The site on this target, an SH3b domain-containing protein from Asticcacaulis, poses a problem of mixed chemistry. Its strands present methionine, isoleucine and tryptophan, while the loops beside them mix prolines with polar and charged residues. A binder has to cover the nonpolar surface and also find partners for any polar groups it takes out of water. The binder here is a nanobody (VHH). All structures and binding effects below are computed, and none is measured.

Target sequence: MMGFLTALCLMPAGAALAGPAEDAFDTPSKQPVPRWASLRSSEVYARSGPTKENKVLWTYKQKNLPVQIISETKEWRMICDPDGGIAWVSKTMLKSQRSVVSMGAAKIDLLSGPKATAKVKARLNPRSLAALDKCKKDYCRITVGNVDGWVPQKSLWGAQEGAVCKRPDALTRLS

Starting nanobody: QVQLQESGGGLVQPGGSLRLSCAASGTNFRYSALGWYRQAPGKERELVASIYTPVFISYAESVEGRFTISRDNVKNTLYLQMNSLKPEDTAMYYCRDFNHDSWGQGTQVTVSS

Numbering runs sequentially along each chain and follows no antibody scheme. In the starting model, most contacts come from CDR2, the second of the nanobody's three binding loops, with others from CDR1, CDR3 and the framework. Each trial makes one replacement in the parent sequence, meaning the best design so far, and only a predicted improvement is carried forward.

Trial 1 is S50F in CDR2, where the serine hydrogen-bonds to target N54. By the model's reckoning, the S50F variant is a weaker binder than the parent sequence. No reliable pose emerges, so the new contacts are unknown. Phenylalanine cannot supply the hydrogen bond, and its ring may be too large for this polar spot.

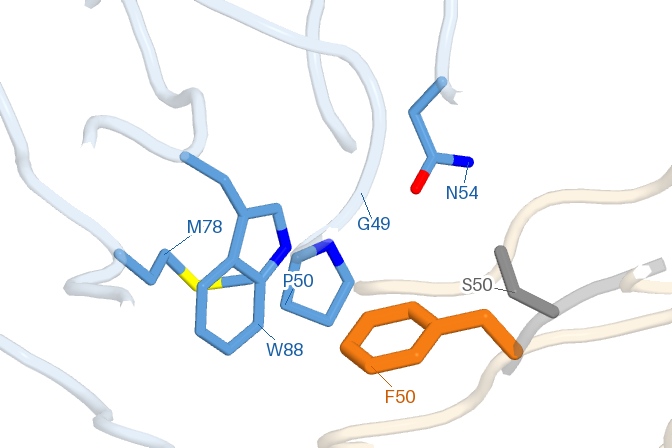
Binder S50F near target P50, N54 and W88, with the old side chain in gray, the new one in orange and the target's residues in blue. Only one of the repeated predictions is pictured each time, with dashes for its possible hydrogen bonds; only those that persist from model to model count as bonds in the text.

Trial 2 is A33L in CDR1, where the alanine's methyl group rests against target P50. Introduce A33L and what you get is a steep decline in predicted binding. The variant cannot be placed on the target with confidence. Both residues are nonpolar, so the likely trouble is lack of room for leucine.

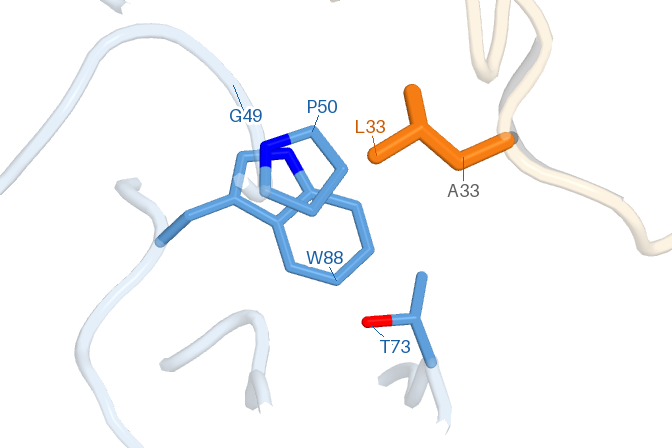
Binder A33L, laid onto the parent's pose, near target P50, T73 and W88.

Trial 3 is F56V in CDR2. The phenylalanine lies against target M78, I86 and P168. Bearing F56V, the nanobody is predicted to bind the target much less strongly, and its pose becomes uncertain. Valine is hydrophobic too, but probably too short to span these nonpolar side chains as the ring does.

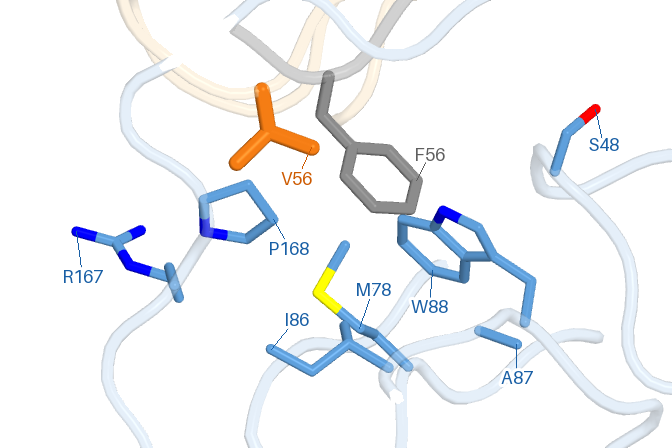
Binder F56V among target M78, I86, W88 and P168.

Trial 4 is T53D, at a CDR2 threonine that touches target P168. T53D is expected to lower affinity for the target sharply. The model settles on no dependable complex. A plausible reason is that a carboxylate next to proline gives up water without gaining a polar partner, and target D169 may also repel it.

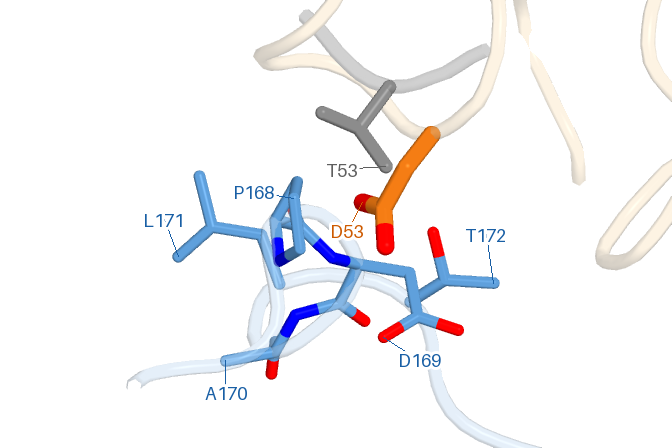
Binder T53D, laid onto the parent's pose, beside target P168, D169 and L171.

Trial 5 is F98Y in CDR3, where the ring covers target P50, T51 and T73. Predicted affinity for F98Y: severely compromised. There is no trustworthy pose to inspect. Tyrosine adds only a hydroxyl, which suggests that the space around the ring's tip is poorly suited to extra bulk or polarity.

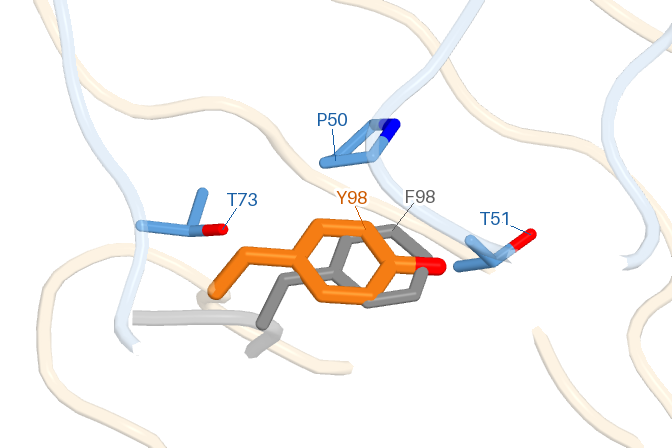
Binder F98Y with target P50, T51 and T73.

Trial 6 is V55W, at a CDR2 valine with no consistent target contact. Its computed effect: strongly unfavorable for binding. The bound arrangement is left unresolved, and the parent's contacts do not explain the loss. The large indole might disturb the loop that carries binder Y52, T53 and F56.

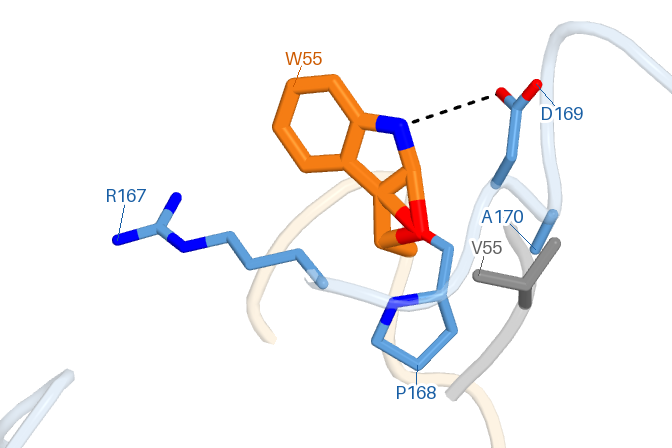
Binder V55W near target R167, P168, D169 and A170.

Trial 7 is S58D in CDR2, where the serine hydrogen-bonds to target S48. The model rates the S58D variant a stronger binder than the parent sequence. Aspartate keeps the bond to S48, adds bonds to target N54 and the backbone of K55, and lies against K55. Elsewhere, binder N73 gains a hydrogen bond to the backbone of target A170, while binder Y52 loses its contacts with target S71 and W88. The gain probably comes from setting a carboxylate among several hydrogen-bond donors and near a positive charge. S58D joins the parent sequence.

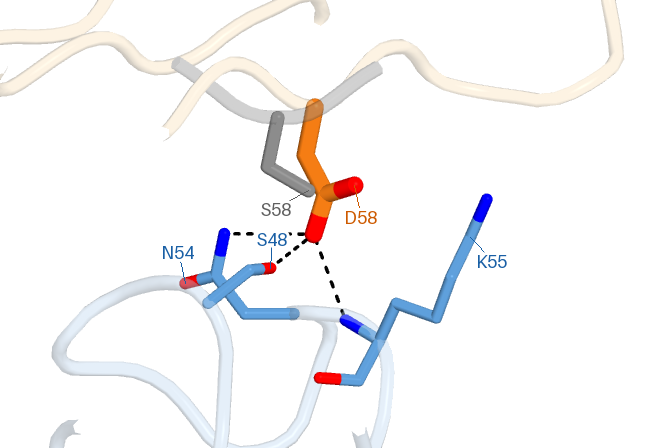
Binder S58D with target S48, N54 and K55.

Trial 8 is F98Q, replacing the ring that sits on target P50, T51 and T73. Introduce F98Q and the result is a large drop in modelled binding. Glutamine still touches P50 and T51 but not T73. Binder N99 now meets T73, though it loses its hydrogen bond to the backbone of target E72, and binder Y31 and F56 pick up target D169 and L57, respectively. These additions apparently cannot make up for exchanging a broad nonpolar face for a flexible amide.

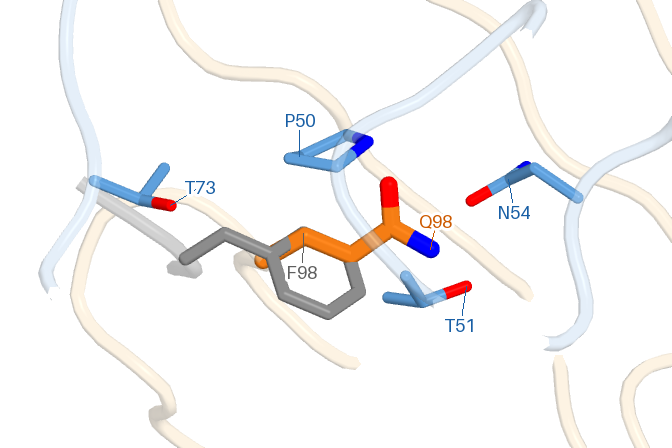
Binder F98Q with target P50, T51, N54 and T73.

Trial 9 is D58E. The aspartate hydrogen-bonds to target S48, N54 and the K55 backbone. With D58E, the nanobody is predicted to bind far less strongly, and no convincing pose is found. The charge is unchanged, so the extra methylene probably carries the carboxylate out of register with its partners.

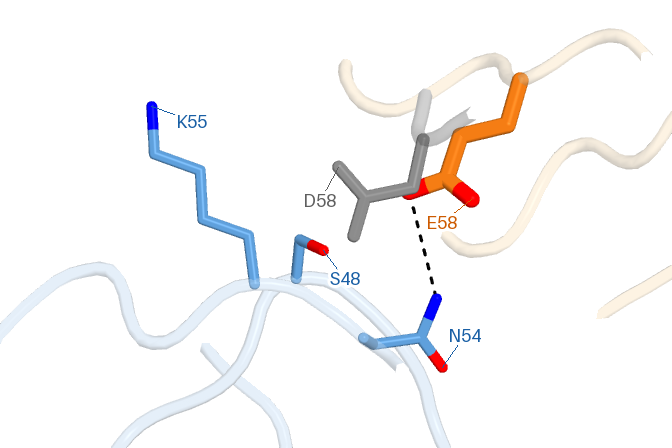
Binder D58E beside target S48, N54 and K55.

Trial 10 is F98E, at the CDR3 ring over target P50, T51 and T73. F98E is expected to lower affinity greatly. The model cannot position this variant with any certainty. Glutamate removes the aromatic surface and would likely pay heavily to bury its charge against proline and threonines.

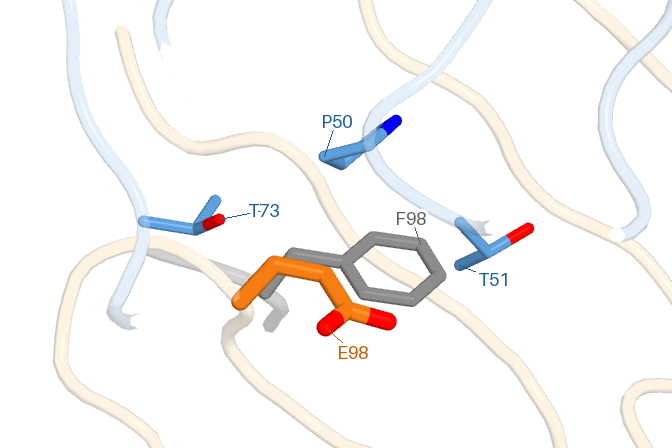
Binder F98E near target P50, T51 and T73.

Trial 11 is D58L, replacing the carboxylate held by target S48, N54 and K55. Modelled affinity for D58L: badly compromised. The pose is too uncertain to give contacts. Leucine branches as aspartate does, but its side chain accepts no hydrogen bonds, so it presumably leaves the target's donors unsatisfied.

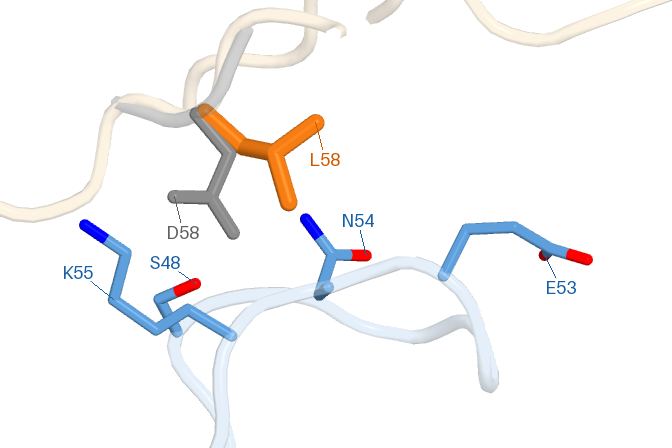
Binder D58L, laid onto the parent's pose, with target S48, E53, N54 and K55.

Trial 12 is Y31F in CDR1, where the tyrosine leans on target R167. Its predicted effect: roughly neutral for binding. Phenylalanine keeps that contact and also touches target D169, which suggests that the hydroxyl contributes little. The parent sequence keeps Y31.

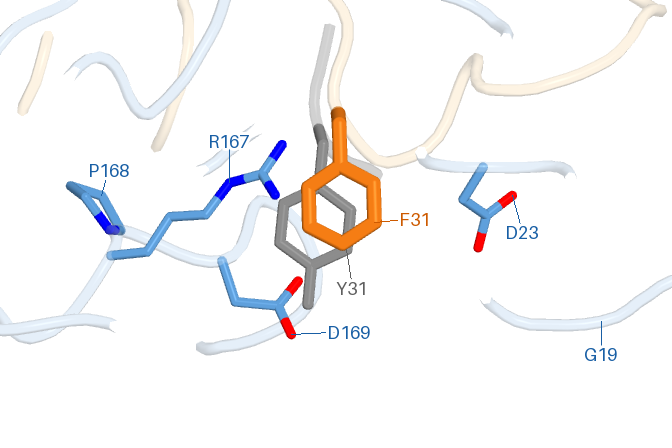
Binder Y31F near target R167, P168 and D169.

Trial 13 is N99L in CDR3, where the asparagine hydrogen-bonds to the backbone of target E72. By the model's estimate, the N99L variant is a weaker binder than the parent sequence. Leucine gives up that bond and reaches target P28, while binder Y52 gains packing with target W88, and binder D58 with target S48. A bulky, wholly nonpolar side chain may be a poor match for this partly polar stretch of strand.

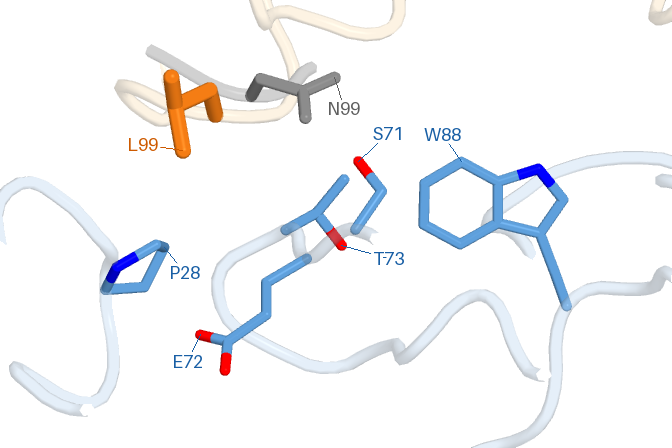
Binder N99L with target P28, S71, E72 and T73.

Trial 14 is N99T, replacing the same asparagine bonded to the target's E72 backbone. Introduce N99T and what you get is an improvement in predicted binding. Threonine only grazes target P28, E72 and T73, so the hydrogen bond appears dispensable. Meanwhile binder A33 gains contact with target W88, and binder Y52 recovers its hydrogen bond and packing with target S71. A compact polar residue may let these positions seat better, in a way that leucine does not. N99T is carried forward with S58D.

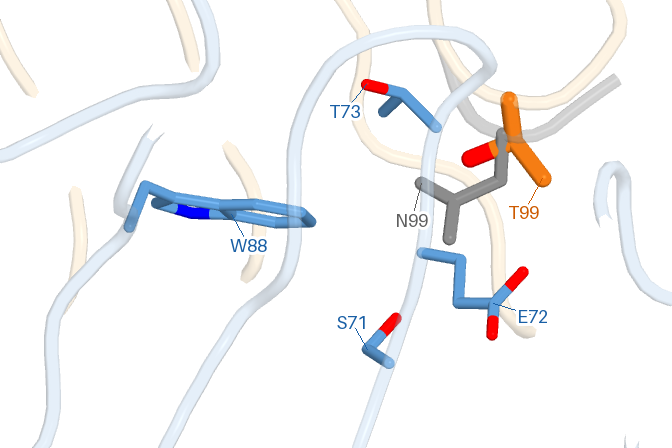
Binder N99T with target S71, E72, T73 and W88.

Trial 15 is F98G, which removes the side chain lying on target P50, T51 and T73. Bearing F98G, the nanobody binds much less strongly in the model, and no well-defined complex results. Glycine would leave that patch uncovered and may also loosen CDR3.

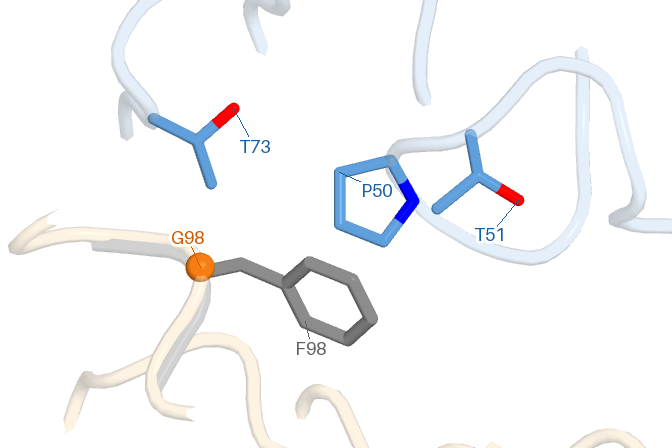
Binder F98G, laid onto the parent's pose, near target P50, T51 and T73.

Trial 16 repeats F98Y, now in a parent carrying S58D and N99T, with the ring still on target P50, T51 and T73. F98Y is expected to lower affinity, though by less than in trial 5. Tyrosine keeps the ring's contacts, but the backbone hydrogen bond from binder Y59 to target K55 is lost. Accommodating the hydroxyl may shift the nanobody enough to break a bond elsewhere.

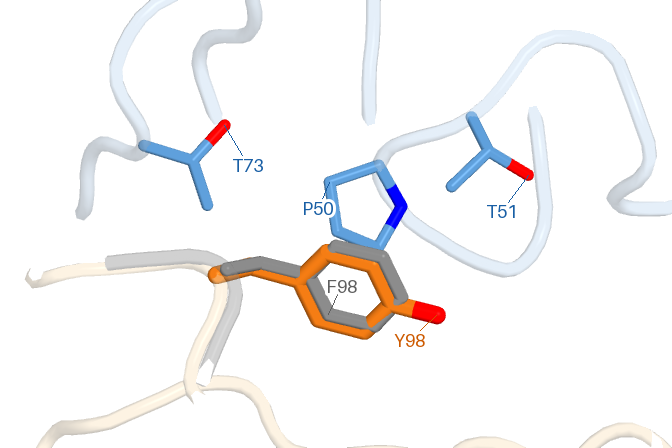
Binder F98Y beside target P50, T51 and T73.

Trial 17 is Y59T in CDR2, where the tyrosine hydrogen-bonds through its backbone to target K55. Predicted affinity for Y59T: improved. Threonine makes the same backbone bond, so the contacts do not explain the gain. One possibility is that a β-branched residue favors the extended backbone shape that presents this bond. Y59T joins the parent sequence.

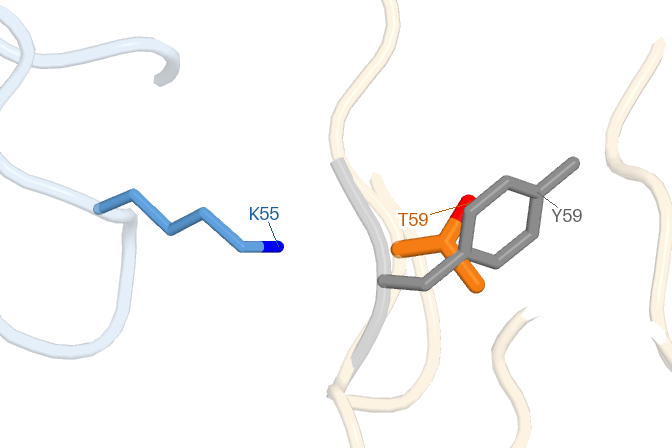
Binder Y59T next to target K55.

Trial 18 is Y52F in CDR2. The tyrosine hydrogen-bonds to target S71 and nestles against S71, M78, W88 and P168. Computed effect of Y52F: unfavorable for binding. Phenylalanine preserves the packing but loses the hydrogen bond. Binder R30 gains contact with target L171, and binder N73 bonds to the backbone of target A170, yet these seem not to compensate for the missing hydroxyl. Y52 stays.

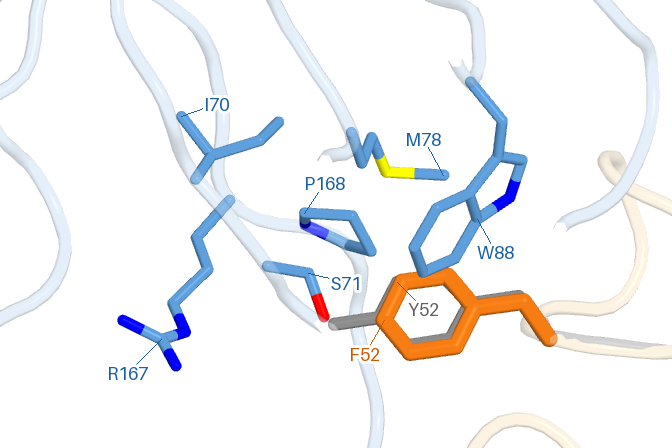
Binder Y52F among target S71, M78, W88 and P168.

The best design overall carries S58D, Y59T and N99T. It is predicted to bind far better than the starting nanobody, and its interface is modelled with confidence.

Final sequence: QVQLQESGGGLVQPGGSLRLSCAASGTNFRYSALGWYRQAPGKERELVASIYTPVFIDTAESVEGRFTISRDNVKNTLYLQMNSLKPEDTAMYYCRDFTHDSWGQGTQVTVSS

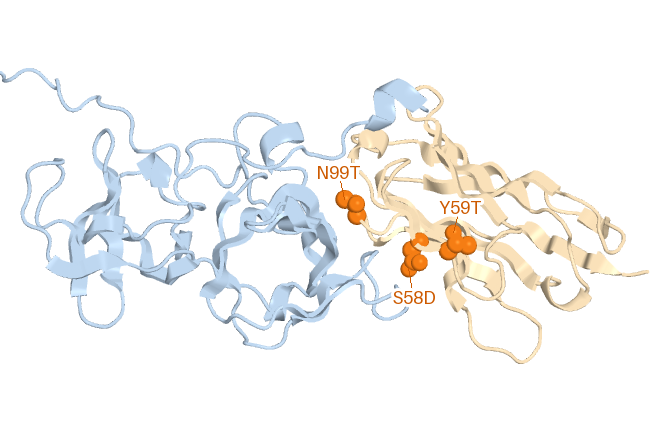
The whole final complex, with the target in pale blue, the binder in pale orange and the replaced side chains D58, T59 and T99 as orange spheres.

For this target, the predictions favor aromatic rings over the nonpolar surface. Binder F56 covers target S48, M78, I86 and W88, and valine is a poor substitute. Binder Y52 shares M78 and W88, reaches P168, and does better with its hydroxyl available to target S71. Binder F98 covers target P50, T51 and T73, where phenylalanine is preferred to tyrosine, glutamine, glutamate and glycine.

Along the target's polar loop, the predictions favor short hydrogen-bonding side chains. Aspartate is the best residue tried at binder position 58, bonding to target S48, N54 and the K55 backbone and, in the final model, forming a salt bridge with K55. Both its length and its polarity seem to matter. Binder S50 also bonds to target N54, and the backbones of binder L47 and T59 bond to target E53 and K55, respectively. Threonine is favored at binder positions 59 and 99, probably for indirect reasons. Binder T27, N28 and P54 meet target E22, D26 and L174, respectively, but their preferences are untested.

The predictions tolerate phenylalanine at binder position 31. They argue against bulky replacements at 33, 50, 55 and 99, negative charge at 53 or 98, a longer or nonpolar side chain at 58, and loss of the rings at 56 and 98.